Client: The target is a histidine-containing phosphotransfer protein from the grass family, and the site is a largely helical surface with an adjoining loop.

Target: MDAATQLTALLNNMFATGLLDEQFQQLQMLQDPSAPDFVSEVVTLFCQDGERIIGELAKLLEKPTVDFDRVDAFVHQLKGSSASVGAQKVKNTCVQFREVCQLKSRDGCLKTLDLVRTEFYDLRGKFQTMLQLEKHIQGFK

Starting antibody Fv: VH: QVQLVQSGAEVKKPGASVKVSCKAFGYTFTTGYSHWVRQAPGQGLEWVGWIMIIFDLTRYAQKFQGRVTMTRDTSISTAYMELSRLRSDDTAVYYCARTRAGSVNQYYPYWGQGTMVTVSS VL: DIQMTQSPSSVSASVGDRVTIACQASQSVSSYLNWYQQRPGKAPQLLIYKASTLQSGVPSRFSGSGSGTDFTLTINSLQPEDFATYYCQQGYSHPFTFGGGTKLEIK

Here is the predicted structure of the unmutated complex.
């Protein structure tokens, strides 16, 4: 199966499983010859931002006294970046995260952090595969 | 409740630069895109460009490429548009406008009040 | 660039009349067509997005239809506050172009 067919199958699966929503289609529509790396730039920034935020959340939740206002601020940032790239599943889990943070539930935040970490790194792996397939396609042109 | 408040009117000479600000209230500043749209006196609406707030990524209409810079300061929920090498045909009201998050369709439920920029010798 | 052509450029009508404004795109914009009302000296205000969805707070006398390249805005039973300029705008691809406008004047 060639790189173009593999890329189409990957993206169809990501949409079908709810990992991505239509906001990601917006990013694809913005990529043209004048900005040929637009999607890869956005995806790379999102993955860097998400890794940093998940790391900061883990540090905050390990402390004996949890600063729930700072936890909420980081979750809000991750929700925002997820919405901007169309990362629907991560975004929805951030909504749940903010709810348990408002309840000041350390155990709730830890459980939701584990879920968002799992979903984020699944997405990141698929984005890395997407970018590799796109490079192969560009290499044959 | 959602409000975009722009900086005041500017009078500039040809060749100068202008920087217009757009401060956001009542919603999450970092989601979505901030667009800029201008309207010359007695004329229609013309899209200038946008900035994807969260990642500081911009796209501009071709006619403004090289003359316009869009930036933002997330700490004060403010977007900026700077237009350089002004000429008389840049005289217009400049609007900031915001999209609703999660929409593929780029439409503008939120507009600033407009900033009149007058370029005259 | 996708060119947006509005017709008519102006229309005179009376309170209570029905008015239809047409907007044509130079290529398909799917359903990503939006309508705005602009009063003199004011910013545009969203009326309709995605061809036919009314923005919150917009009176039901406004309606939109169409897809692809041909779209219409209809105002049933004009009110005094409806005399303004109307713009279509495609939200499909950059640059996100506007129609030339339709000025609706009291007869």
């Amino acid at each position: 199966m060639d790189a173009a067919t593999q890329l189409t199958a990957l993206l169809n699966n990501m949409f079908a499983t709810g990992l991505l929503d239509e906001q990601f289609q917006q990013l694809q529509m913005l990529q043209d010859p004048s900005a040929p790396d637009f999607v890869s730039e956005v995806v790379t920034l999102f993955c860097q931002d998400g890794e940093r935020i998940i790391g900061e959340l883990a540090k905050l939740l390990e402390k004996p006294t949890v600063d729930f206002d700072r936890v909420d601020a980081f979750v809000h940032q991750l929700k925002g970046s997820s919405a901007s790239v169309g990362a629907q599943k991560v975004k929805n889990t951030c909504v749940q995260f903010r709810e348990v943070c408002q309840l000041k539930s350390r155990d709730g935040c830890l459980k939701t952090l584990d879920l968002v970490r799992t979903e984020f790194y699944d997405l990141r792996g698929k984005f890395q595969t997407m970018l590799q397939l796109e490079k192969h396609i560009q290499g044959f042109k | 409740q959602v409000q975009l408040v722009q900086s005041g009117a500017e009078v500039k000479k040809p060749g100068a630069s202008v920087k217009v600000s757009c401060k956001a209230f009542g919603y999450t500043f970092t989601t979505g895109y901030s667009h800029w749209v201008r309207q010359a006196p007695g004329q229609g609406l013309e899209w200038v460009g946008w900035i994807m707030i969260i990642f500081d990524l911009t796209r501009y209409a071709q006619k403004f490429q090289g003359r316009v810079t869009m930036t933002r300061d997330t700490s004060i929920s403010t977007a900026y548009m700077e237009l350089s090498r002004l000429r008389s045909d840049d005289t217009a009201v400049y609007y900031c406008a915001r999209t609703r998050a999660g929409s593929v369709n780029q439409y503008y439920p939120y507009w600033g009040q407009g900033t009149m920029v007058t370029v005259s010798s | 660039d996708i060119q947006m052509t509005q017709s008519p450029s102006s229309v005179s009508a009376s309170v209570g009349d029905r008015v239809t404004i047409a907007c044509q795109a130079s290529q398909s914009v799917s359903s990503y067509l939006n309508w705005y009302q602009q009063r003199p000296g004011k910013a545009p205000q969203l009326l309709i997005y995605k061809a036919s969805t009314l923005q919150s707070g917009v009176p039901s006398r406004f309606s939109g239809s169409g897809s692809g390249t041909d779209f219409t805005l209809t105002i049933n039973s004009l009110q005094p506050e409806d005399f303004a300029t109307y713009y279509c705008q495609q939200g499909y691809s950059h640059p996100f172009t506007f129609g030339g406008g339709t000025k609706l004047e009291i007869k």

Consultant: Every structure and binding outcome here comes from computation, with nothing measured. HC and LC mark the binder's heavy and light chains, and numbering runs sequentially along each chain.

Client: What does HC V104S do in the first trial?

Consultant: Predicted affinity decreases. HC Val104, in CDR-H3, rests against target Glu22 and Gln26. Serine offers less nonpolar surface, which may matter, but the variant cannot be placed reliably.

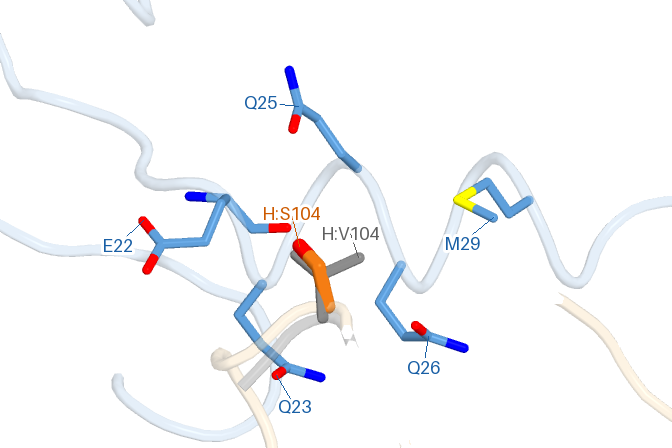
HC V104S overlaid on the earlier pose near target Glu22 and Gln26, with the old side chain gray, the new orange and target residues blue. Only one of the repeated predictions is pictured each time, with dashes for its possible hydrogen bonds; a bond that most other predictions lack is treated as absent in the text.

Client: And HC M52V + R59Q, in CDR-H2?

Consultant: The pair is predicted to impair binding severely. HC Met52 contacts target Val42 and Ser84, while HC Arg59 grazes target Leu30, Asp32 and Ala35. Both replacements are shorter, but without a dependable pose the cause stays open.

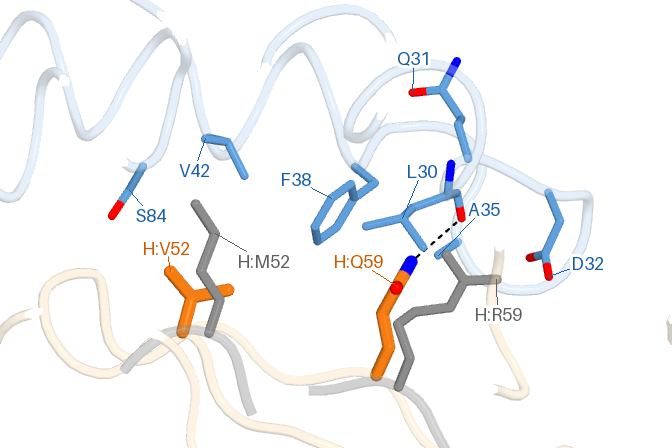
HC M52V + R59Q near target Asp32, Val42 and Ser84.

Client: What about HC R59Y + S103N?

Consultant: Predicted affinity increases greatly, making this the incumbent, the best design so far and the base for what follows. HC Tyr59 lies against target loop residues Ser34 and Ala35, hydrogen-bonding to the serine. HC Ser103 only skims target Gln23, whereas HC Asn103 bonds through its backbone to target Gln26. HC Trp50 and Met52 also gain contact with target Phe38.

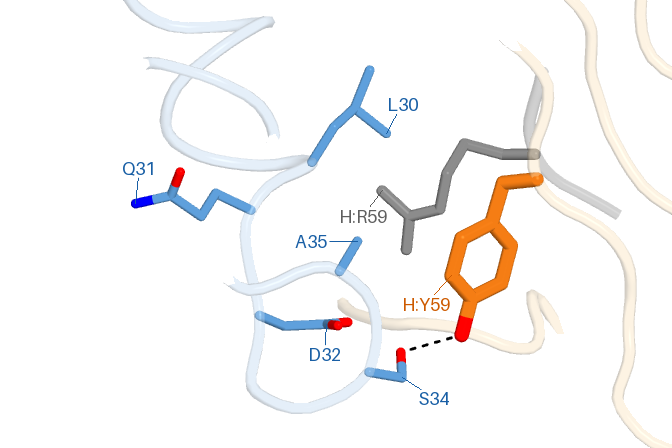
HC R59Y beside target Ser34 and Ala35.

Client: What if HC N103S restores the serine?

Consultant: It comes out ahead in the prediction and becomes the incumbent. The backbone bond to target Gln26 persists, so the contacts don't explain the gain. Only HC R59Y now differs from the start, which shows that tyrosine helps on its own.

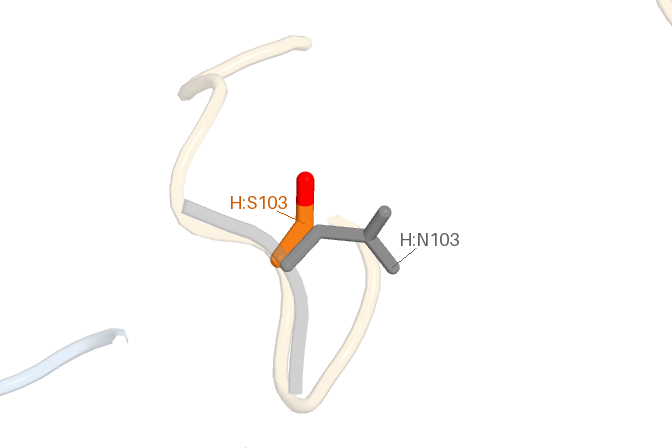
HC N103S, with no target residue near enough to draw.

Client: How does HC G102E fare?

Consultant: Predicted binding is sharply reduced. The backbone of HC Gly102 hydrogen-bonds to target Gln23 and Gln26. Glutamate keeps only the Gln23 bond and lies against target Glu22, where like charges may repel.

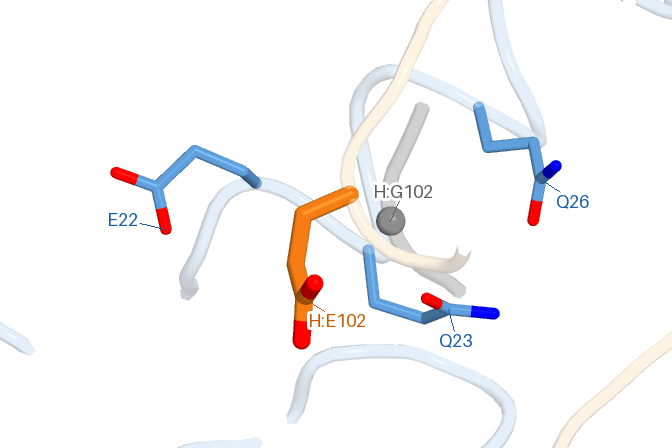
HC G102E near target Glu22, Gln23 and Gln26.

Client: And HC Y33F + Y59R + G102D?

Consultant: This trial comes out behind in the prediction. In CDR-H1, HC Phe33 keeps the tyrosine's contact with target Leu30 but loses Gln26 and Phe38. HC Arg59 trades the bond to target Ser34 for a salt bridge to Glu41, and HC Asp102 loses the backbone bond to target Gln26. No replacement can be blamed alone.

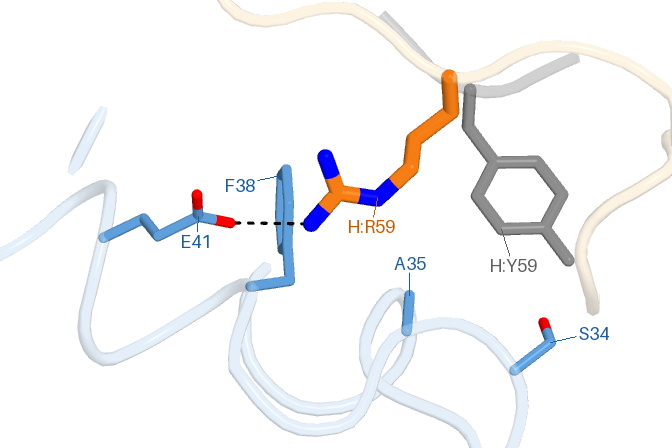
HC Y59R among target Ser34, Ala35, Phe38 and Glu41.

Client: What about HC T28D + HC Y59R + LC G91S?

Consultant: The set is predicted to improve binding and becomes the incumbent. HC Asp28 hydrogen-bonds to target His76, a plausible partner for a carboxylate, where the previous incumbent's threonine has no stable contact. HC Arg59 gives up target Ser34 but forms a salt bridge with Asp32 and bonds to the Leu30 backbone. LC position 91 makes no lasting contact either way. Their separate contributions are unresolved.

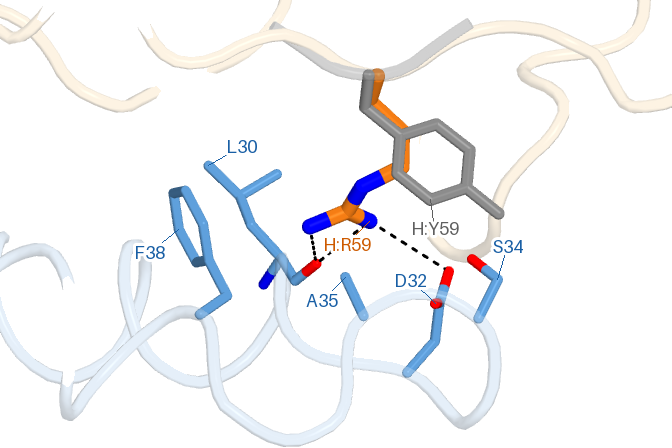
HC Y59R near target Leu30, Asp32 and Ala35.

Client: What happens with HC F55R + L57Y + S103F?

Consultant: Predicted affinity decreases steeply. In the incumbent, HC Phe55 nestles against target Val42, Leu45 and Phe46, HC Leu57 meets target Phe38, Glu41 and Leu45, and HC Ser103 is peripheral. A charge in that greasy patch could be costly, though the variant has no trustworthy pose.

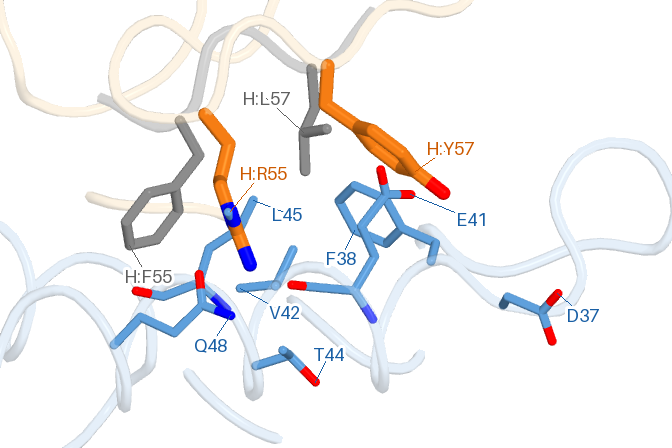
HC F55R + L57Y overlaid on the earlier pose near target Phe38, Val42 and Leu45.

Client: And LC Y32Q, in CDR-L1?

Consultant: Predicted binding is essentially unchanged, so the incumbent stays. Glutamine keeps contact with target Met29 but loses the tyrosine's packing and hydrogen bond with target Gln26, suggesting that those are dispensable.

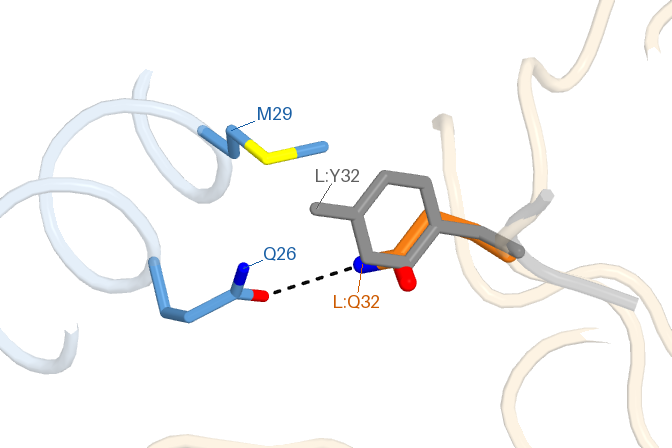
LC Y32Q beside target Gln26 and Met29.

Client: How about HC T31S + I54T + Q106A?

Consultant: It is predicted to be very damaging. HC Ser31 still meets target Gly80, but HC Thr54 only brushes target Ser81, where isoleucine packs, and HC Ala106 loses target Leu30. Trimming these side chains together probably loosens the fit.

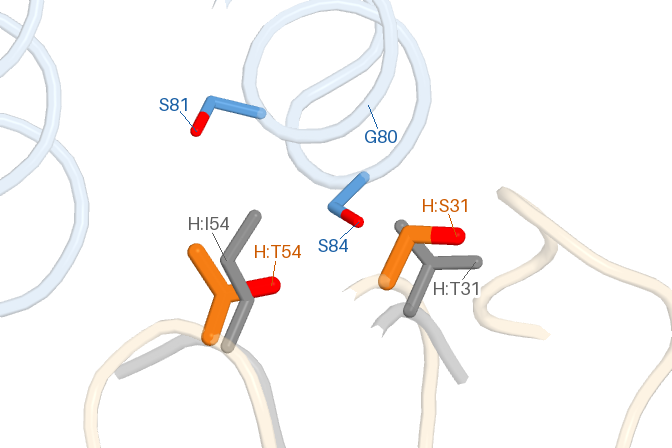
HC T31S + I54T near target Gly80, Ser81 and Ser84.

Client: What does HC G102D + N105Q do?

Consultant: The pair is predicted to be tolerated, with no clear gain, and is not carried forward. HC Asp102 keeps the backbone bond to target Gln23, touches Ala83 and adds a salt bridge to Lys79. HC Gln105 meets target Gln26 as asparagine does. The salt bridge may merely repay the cost of stripping water from the charges.

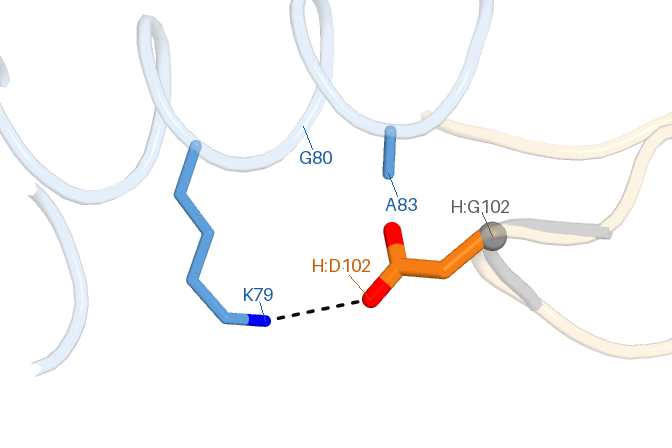
HC G102D near target Lys79, Gly80 and Ala83.

Client: And HC D28N + I54Q + V104W?

Consultant: Predicted binding is reduced. HC Asn28 loses the hydrogen bond to target His76, while HC Gln54 keeps target Ser81 and adds Ser84. HC Val104 fits among target Gln23, Gln26, Leu27 and Ser84, but tryptophan lies against Glu22 and Gln26, perhaps too bulky for the valine's niche.

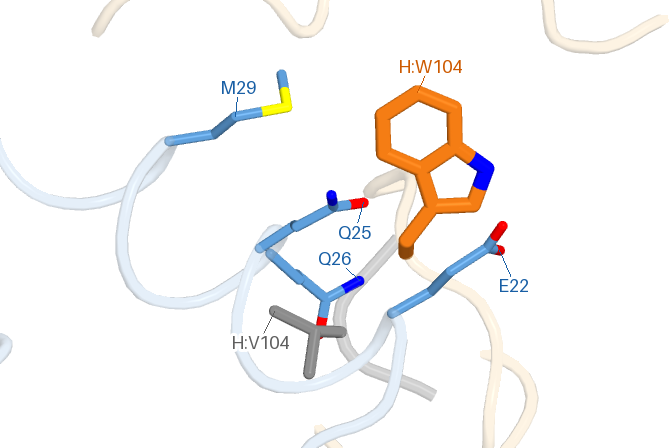
HC V104W near target Glu22 and Gln26, with the old binder overlaid on the new pose.

Client: What comes of HC W50V + N105Q?

Consultant: It comes out far behind in the prediction. HC Trp50 covers target Leu30 and Phe38, whereas valine holds neither, and HC Gln105 now hardly reaches target Gln26. Since HC N105Q is tolerated in another pairing, the lost ring is the likelier cause.

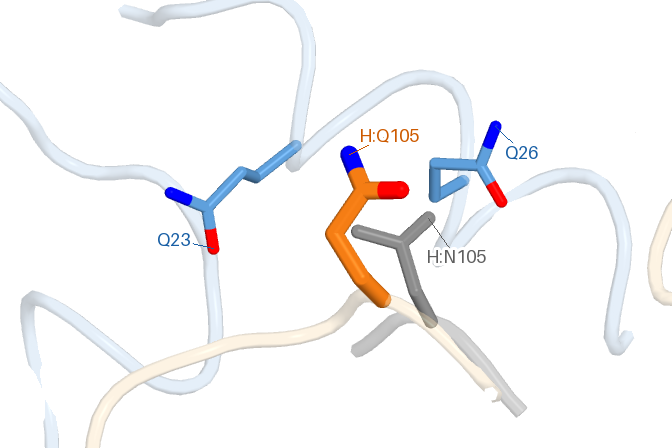
HC N105Q beside target Gln23 and Gln26.

Client: And HC W50M + M52L?

Consultant: Predicted affinity decreases markedly. HC Leu52 preserves contact with target Val42, but HC Met50 loses target Leu30 and only grazes Phe38. A flexible chain may be a poor substitute for a broad ring, although this trial doesn't isolate it.

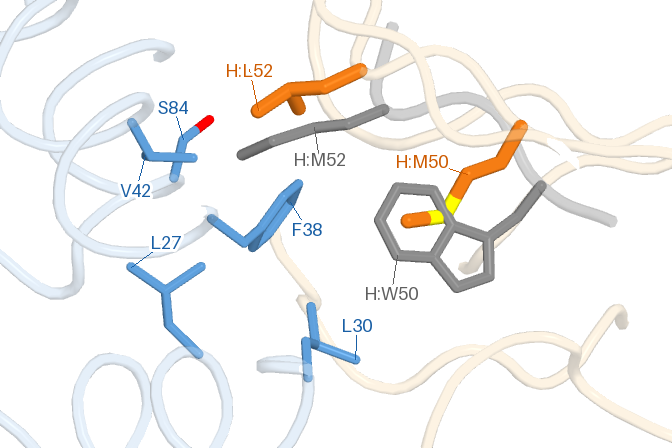
HC W50M + M52L near target Leu30, Phe38 and Val42.

Client: How does HC I54L + HC Q106L + LC F96L fare?

Consultant: It is predicted to impair binding heavily. HC Leu54 and Leu106 retain target Ser81 and Leu30 respectively, and LC Leu96 loses only a faint touch on target Leu30, so the local contacts explain little. Elsewhere, hydrogen bonds vanish between HC Gly102 and target Gln23 and between LC His94 and target Asp32, hinting at a shifted fit.

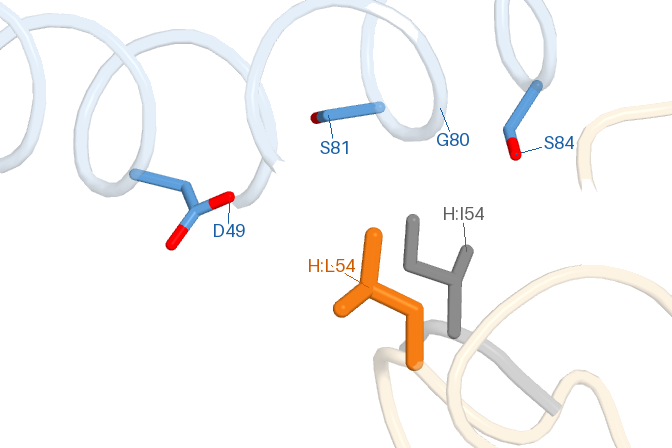
HC I54L near target Gly80, Ser81 and Ser84.

Client: What about HC Y33D + F55L + L57H?

Consultant: Predicted binding is greatly reduced. HC Asp33 loses target Leu30, and HC Leu55 keeps target Leu45 but not Val42 or Phe46. HC His57 adds a hydrogen bond to target Glu41, apparently too little to offset the lost aromatic packing.

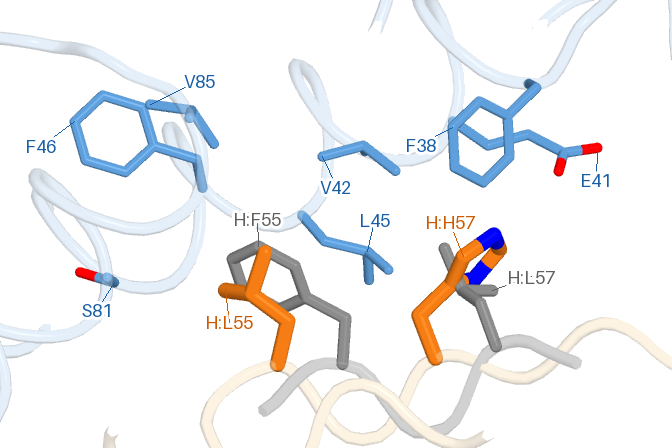
HC F55L + L57H near target Glu41, Val42, Leu45 and Phe46.

Client: And HC Y33R + LC Y32W?

Consultant: The pair is predicted to be highly damaging. HC Arg33 still meets target Leu30, but its charge may sit poorly beside leucine. LC Trp32 keeps target Gln26 and Met29 without the hydrogen bond. LC Y32Q loses that bond harmlessly, so the arginine or tryptophan's bulk is more suspect.

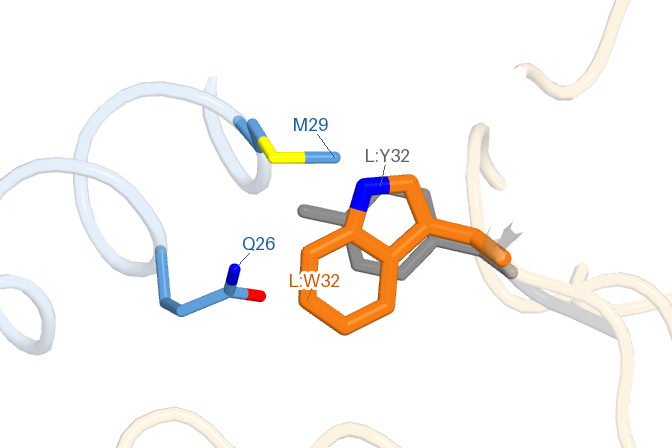
LC Y32W beside target Gln26 and Met29.

Client: Which design leads overall?

Consultant: The incumbent from the seventh trial, whose predicted binding is greatly improved over the start. HC Arg59 and Ser103 are back to their starting identities, leaving HC T28D + LC G91S as the net change.

Its sequence: VH: QVQLVQSGAEVKKPGASVKVSCKAFGYDFTTGYSHWVRQAPGQGLEWVGWIMIIFDLTRYAQKFQGRVTMTRDTSISTAYMELSRLRSDDTAVYYCARTRAGSVNQYYPYWGQGTMVTVSS VL: DIQMTQSPSSVSASVGDRVTIACQASQSVSSYLNWYQQRPGKAPQLLIYKASTLQSGVPSRFSGSGSGTDFTLTINSLQPEDFATYYCQQSYSHPFTFGGGTKLEIK

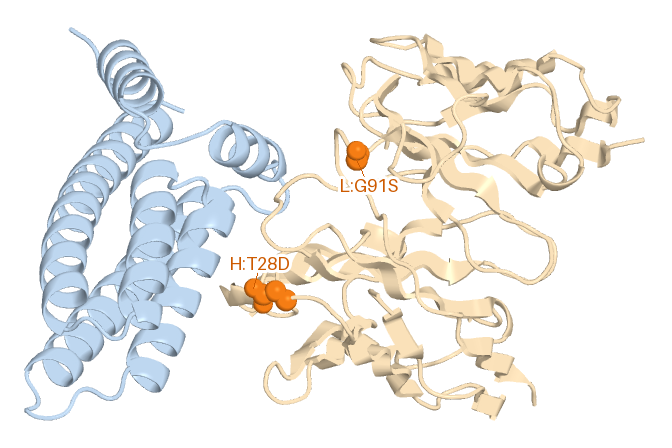
The final complex, with the target pale blue, the binder pale orange and side chains differing from the start as orange spheres.

Client: So what does this target want from a binder?

Consultant: The predictions favor broad hydrophobic cover of target Leu30, Phe38, Val42, Leu45 and Phe46, supplied by aromatic HC Tyr33, Trp50 and Phe55 alongside HC Met52 and Leu57. They also favor compact, nonpolar HC Val104, with HC Ile54 against target Ser81 and CDR-H3 backbone bonds to target Gln23.

Around that core they favor polar partners: HC Asp28 for target His76, seen only together with LC Ser91, and HC Arg59 or Tyr59 for the target's Asp32 to Ala35 loop. LC position 32 accepts glutamine, and HC position 102 can accept aspartate.

They disfavor glutamate at HC 102 and serine at HC 104. On the less direct evidence of combined replacements, they also disfavor bulk at HC 104, and shrinking or charging the core aromatics.